Side-chain replacements in a nanobody against a Polyangium STAS/SEC14 protein

The target, a STAS/SEC14 domain-containing protein from Polyangium (possibly just one domain of it): MAGPTPGQRRQFGEQVAWTEAPNLFGMRLSGKVDGPSLGELVAYQVSFSAGKDHIFVLCDLSAVTGATIEARRVLQETRHTTAITHVCFGAKFTTRIFAEMVVRAARILGSSQPDMQILFFSTEAEARAYIAHARPPRRARRP

The starting nanobody: QVQLQESGGGLVQPGGSLRLSCAASGTIANIEAVGWYRQAPGKERELVASIFNDGVKRYAESVEGRFTISRDNVKNTLYLQMNSLKPEDTAMYYCRDVWGDSWGQGTQVTVSS

The site was a helical surface of the target, where hydrophobic F93, I97 and M101 lay among charged R72, R96, E100 and R104. The nanobody met it with E32 and A33 of CDR1, S50, F52, D54, V56 and R58 of CDR2, V98 and W99 of CDR3, and framework residues L47 and A60. Numbering is sequential along each chain, not by an antibody scheme. Every structure and outcome here was predicted by computer, and none was tested experimentally.

The first mutant, W99E in CDR3, was predicted to strengthen binding. The tryptophan had rested against the target's R72, F98, M101 and V102. Glutamate kept M101 and formed a salt bridge with R72, suggesting that an opposite charge suited this spot better than a large ring. This mutant became the running best.

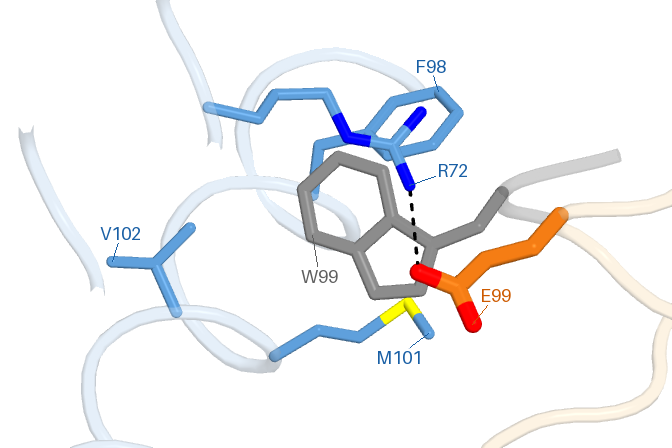
W99E beside target R72, F98, M101 and V102, with the old side chain gray, the new one orange and the target's residues blue. Only one of the repeated predictions is pictured each time, with dashes for its possible hydrogen bonds; a bond that most other predictions lack is treated as absent in the text.

A33M, in CDR1, was predicted to weaken binding greatly. Alanine had sat against the target's M101, whereas with methionine the nanobody could not be placed reliably. There was probably too little room for the longer side chain.

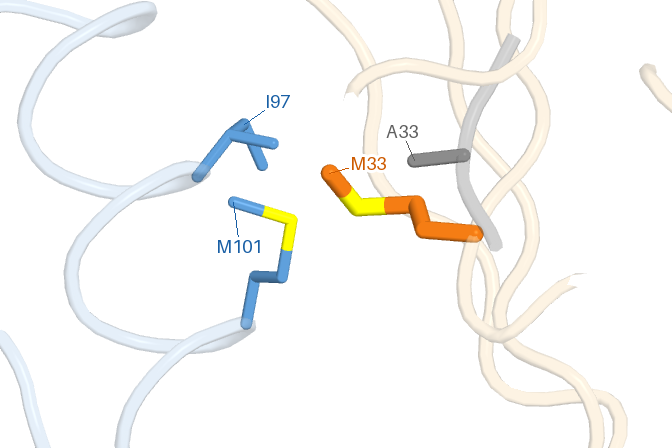
A33M with target I97 and M101.

Y59L, in CDR2, left predicted binding about the same and was not kept. Tyrosine and leucine both only grazed the target's F93, so the ring apparently contributed little.

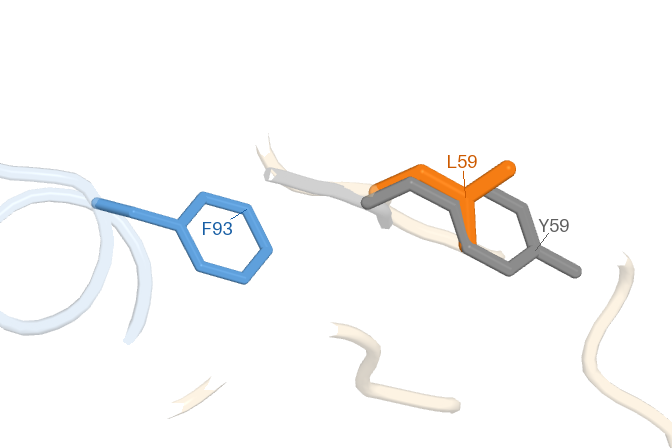
Y59L with target F93.

Predicted binding weakened with R58L. Arginine had lain along the target's F93 and I97 and paired with E100, though it also came near the positive R96 and R104. Leucine still touched F93, I97 and E100 but could form no salt bridge, a loss that seemingly outweighed any relief from repulsion.

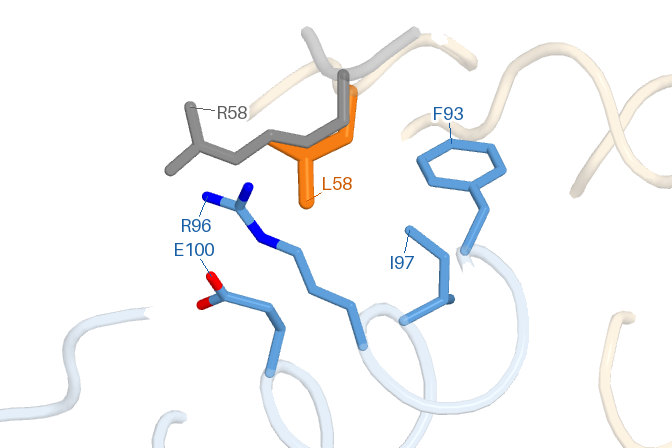
R58L with target F93, R96, I97 and E100.

F52N was predicted to weaken binding sharply. The phenylalanine had spanned the target's I97, E100, M101 and R104, and the mutant had no dependable modelled position. A small polar amide probably could not replace that broad nonpolar surface.

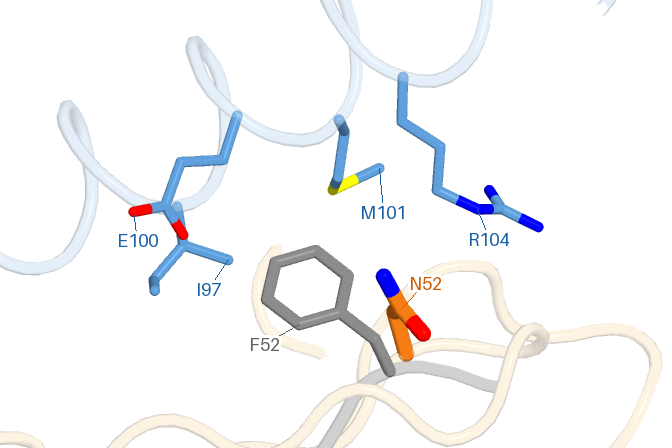
F52N with target I97, E100, M101 and R104.

S50G also weakened predicted binding. Serine had touched the target's I97, while glycine made no lasting contact, and the nanobody's V98 lost touch with target F98. Even this small side chain seemed to help seat the interface.

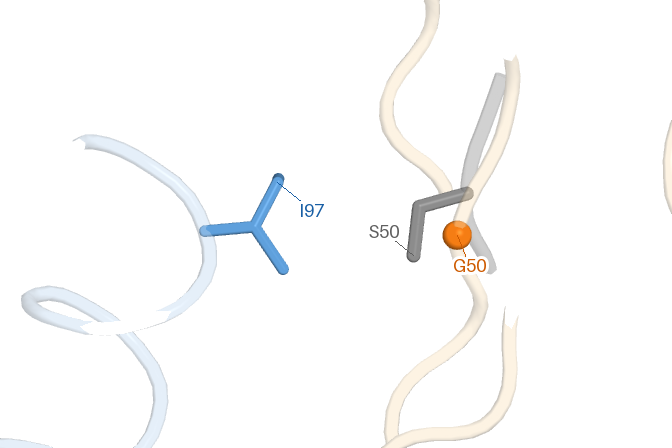
S50G with target I97.

E32D made no appreciable difference to predicted binding and was dropped. The shorter acid exchanged contact with the target's M101 for a salt bridge to R72, and the nanobody's D54 settled against target R104. The gains and the loss may have cancelled.

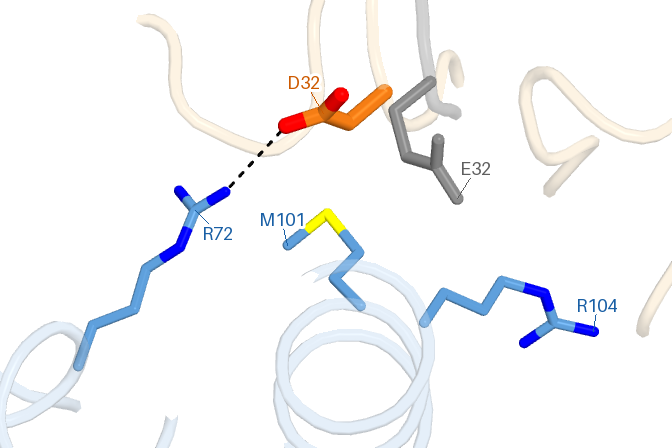
E32D with target R72, M101 and R104.

Together, N30S in CDR1 and Y59E were predicted to strengthen binding. Neither residue at 30 held a steady contact, and glutamate at 59 only brushed the target's F93, as tyrosine had. The contacts did not explain the gain, and neither replacement could be credited alone. Both joined W99E in the running best, where E32 now also formed a salt bridge with target R72.

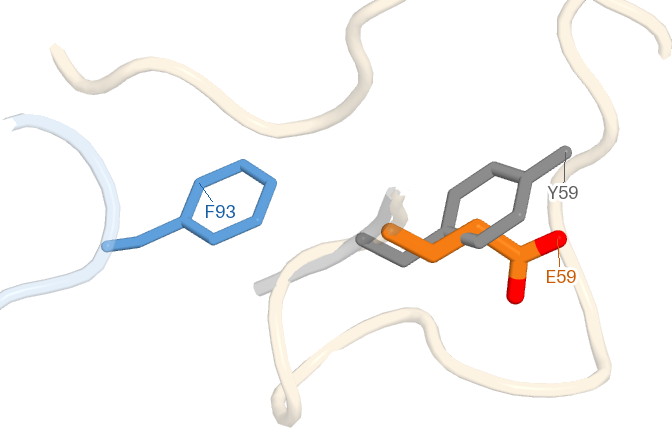
Y59E with target F93.

With D54Y, predicted binding fell steeply. Aspartate had formed a salt bridge with the target's R104. Tyrosine still touched that arginine but could not pair with its charge, and the nanobody's F52 and V56 lost contact with it too.

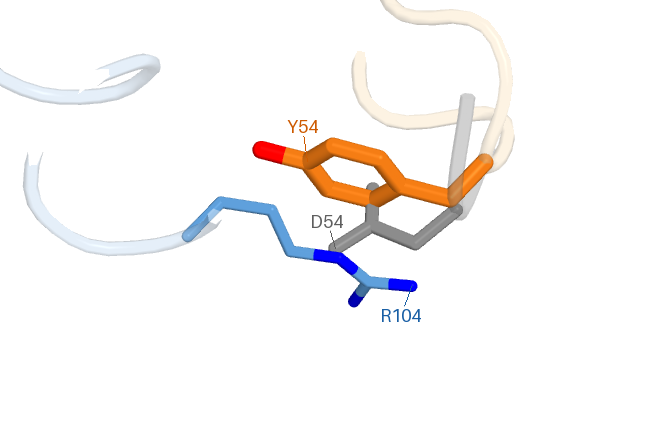
D54Y with target R104.

D54S was predicted to weaken binding as well, though less severely. Serine lost the salt bridge and hardly reached R104. Both mutants thus pointed to a need for negative charge here, with tyrosine's bulk perhaps adding a further cost.

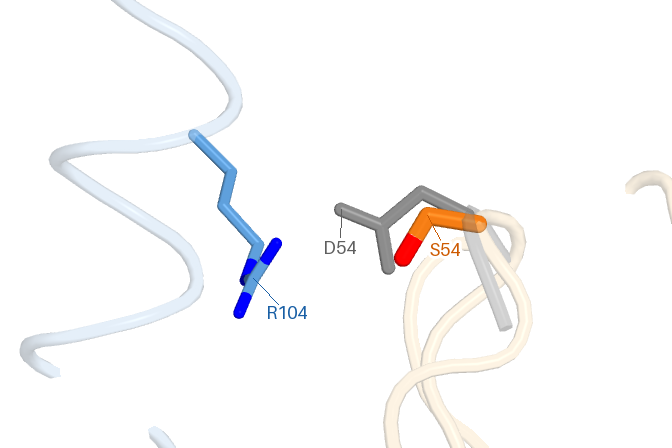
D54S with target R104.

The combination of S50W and V98Y weakened predicted binding. Tryptophan added the target's M101 to its I97 contact. Tyrosine left I97, reached R72 and hydrogen-bonded to Q76. Meanwhile, the nanobody's E32 lost its bridge to R72, V56 lost R104 and E99 lost M101. One or both rings may have won new contacts by displacing existing ones.

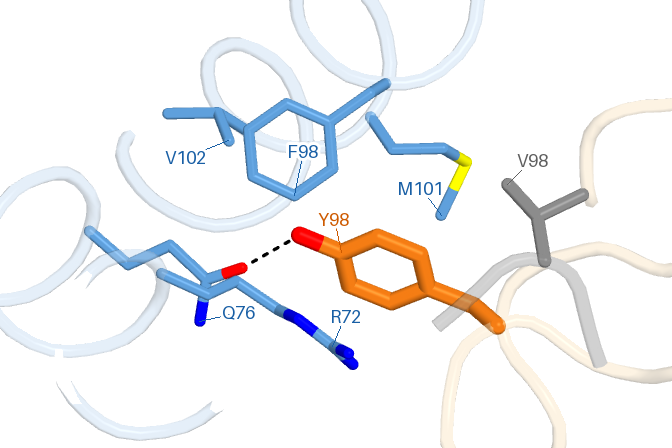
V98Y with target R72, Q76, F98, M101 and V102, the old binder laid onto the new pose.

E32Y with V98E was likewise predicted to weaken binding. Tyrosine left the target's R72 and M101 for A105 and I108, while glutamate at 98 kept I97 and M101 but lost F98. The nanobody's V56 lost R104, and E99 traded its R72 salt bridge for a backbone hydrogen bond. Losing both bridges to R72 or placing a charge among hydrophobic residues could have been responsible.

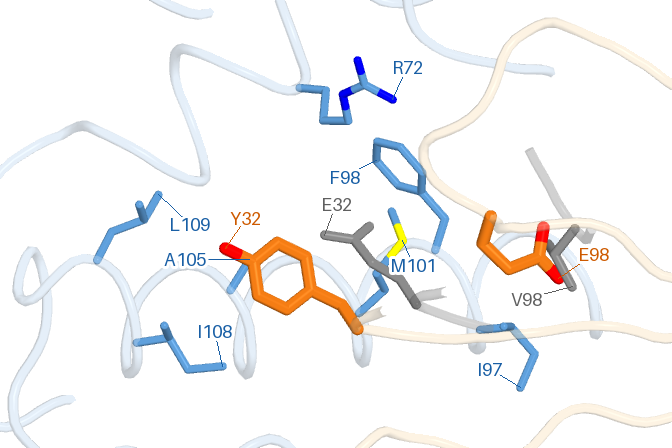
E32Y and V98E with target R72, I97, F98, M101, A105, I108 and L109.

Binding was predicted to weaken when R58K was paired with E59D. Lysine retained the target's F93, I97 and the E100 salt bridge while avoiding the nearby positive charges, and aspartate skimmed F93 as glutamate had. These contacts offered no clear explanation, and either replacement could have been the cause.

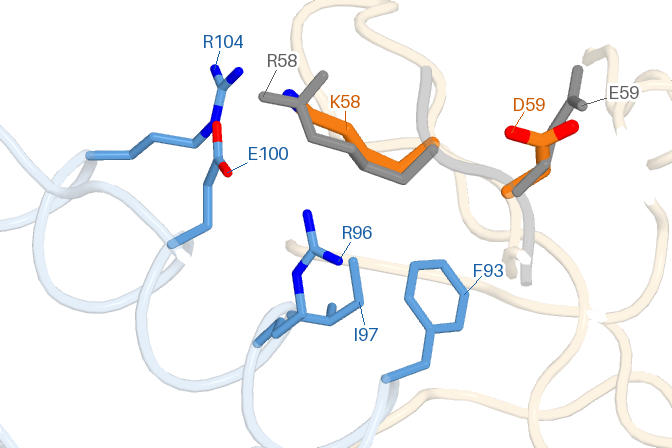
R58K and E59D with target F93, R96, I97, E100 and R104.

F52E brought a large drop in predicted binding. The ring's contacts with the target's I97, E100, M101 and R104 gave way to an uncertain placement of the nanobody. Although glutamate might have paired with R104, this position again appeared to need a hydrophobic group.

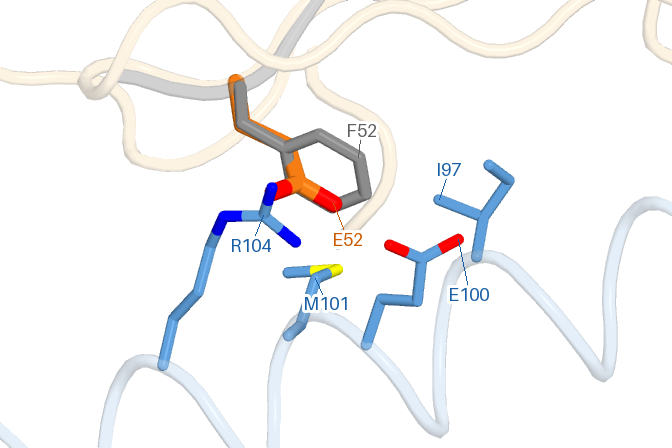
F52E with target I97, E100, M101 and R104, the mutant laid onto the earlier design's pose.

E32I was predicted to strengthen binding. Isoleucine gave up the salt bridge to the target's R72 but kept M101 and extended to R104, A105 and I108. The nanobody's R58 shifted away from R104 and against R96, while V56 lost R104. Covering this largely nonpolar stretch of helix was probably worth more than the bridge, and E32I entered the running best.

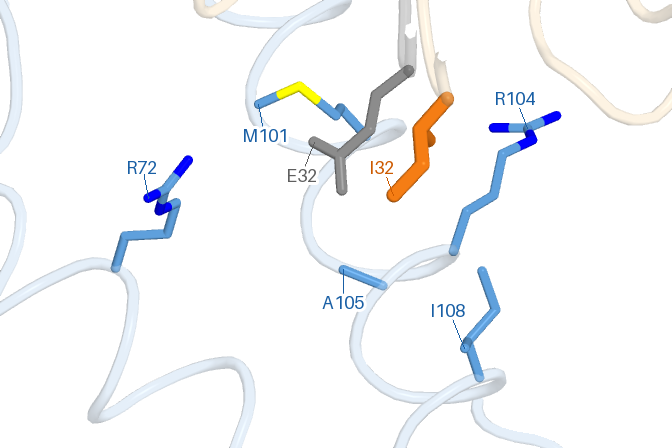
E32I with target R72, M101, R104, A105 and I108.

S50F combined with F52W weakened predicted binding greatly. Phenylalanine at 50 still touched the target's I97, but tryptophan at 52 no longer did, and the nanobody's I32 lost M101, R104 and A105. Enlarging these neighbors together may have pushed CDR1 off the helix.

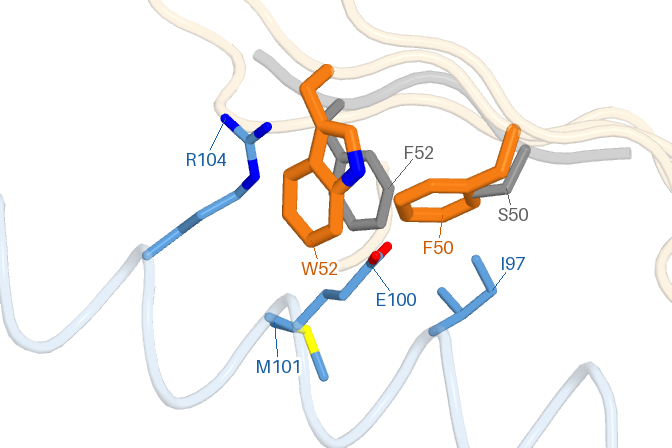
S50F and F52W with target I97, E100, M101 and R104.

For R58A, the prediction was weaker binding. Alanine kept only the target's F93, losing R96, I97 and the E100 salt bridge. Taken with R58L, this suggested that arginine's reach and charge were useful here.

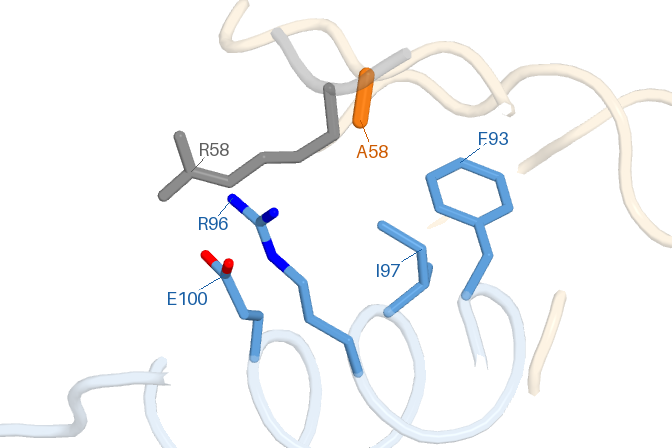
R58A with target F93, R96, I97 and E100.

The best design overall carried N30S, E32I, Y59E and W99E. It was predicted to bind far more strongly than the starting nanobody, with a confidently modelled interface.

Its sequence: QVQLQESGGGLVQPGGSLRLSCAASGTIASIIAVGWYRQAPGKERELVASIFNDGVKREAESVEGRFTISRDNVKNTLYLQMNSLKPEDTAMYYCRDVEGDSWGQGTQVTVSS

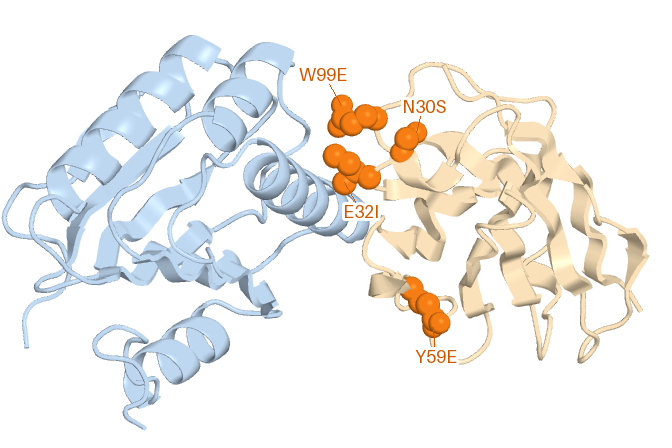
The whole final complex, with the target pale blue, the binder pale orange and side chains that differ from the start as orange spheres.

The predictions favored hydrophobic cover for the target's helix from F93 to I108. On the nanobody, that meant F52 across I97 and M101, V98 beside it, I32 reaching A105 and I108, and the untested L47 and A60 at F93. Small side chains suited positions 33 and 50, though glycine at 50 was too little. Around this core, the predictions favored D54 opposite target R104 and R58 opposite target E100. Glutamate was preferred to tryptophan at 99, although in the final model it touched only M101 and no longer bridged to R72. S30 and E59 helped as a pair, for unclear reasons. The replacements to avoid were polar residues at 52, added bulk at 33 and loss of charge at 54 or 58, while large rings at 50 and 98 were disfavored in the combinations tried.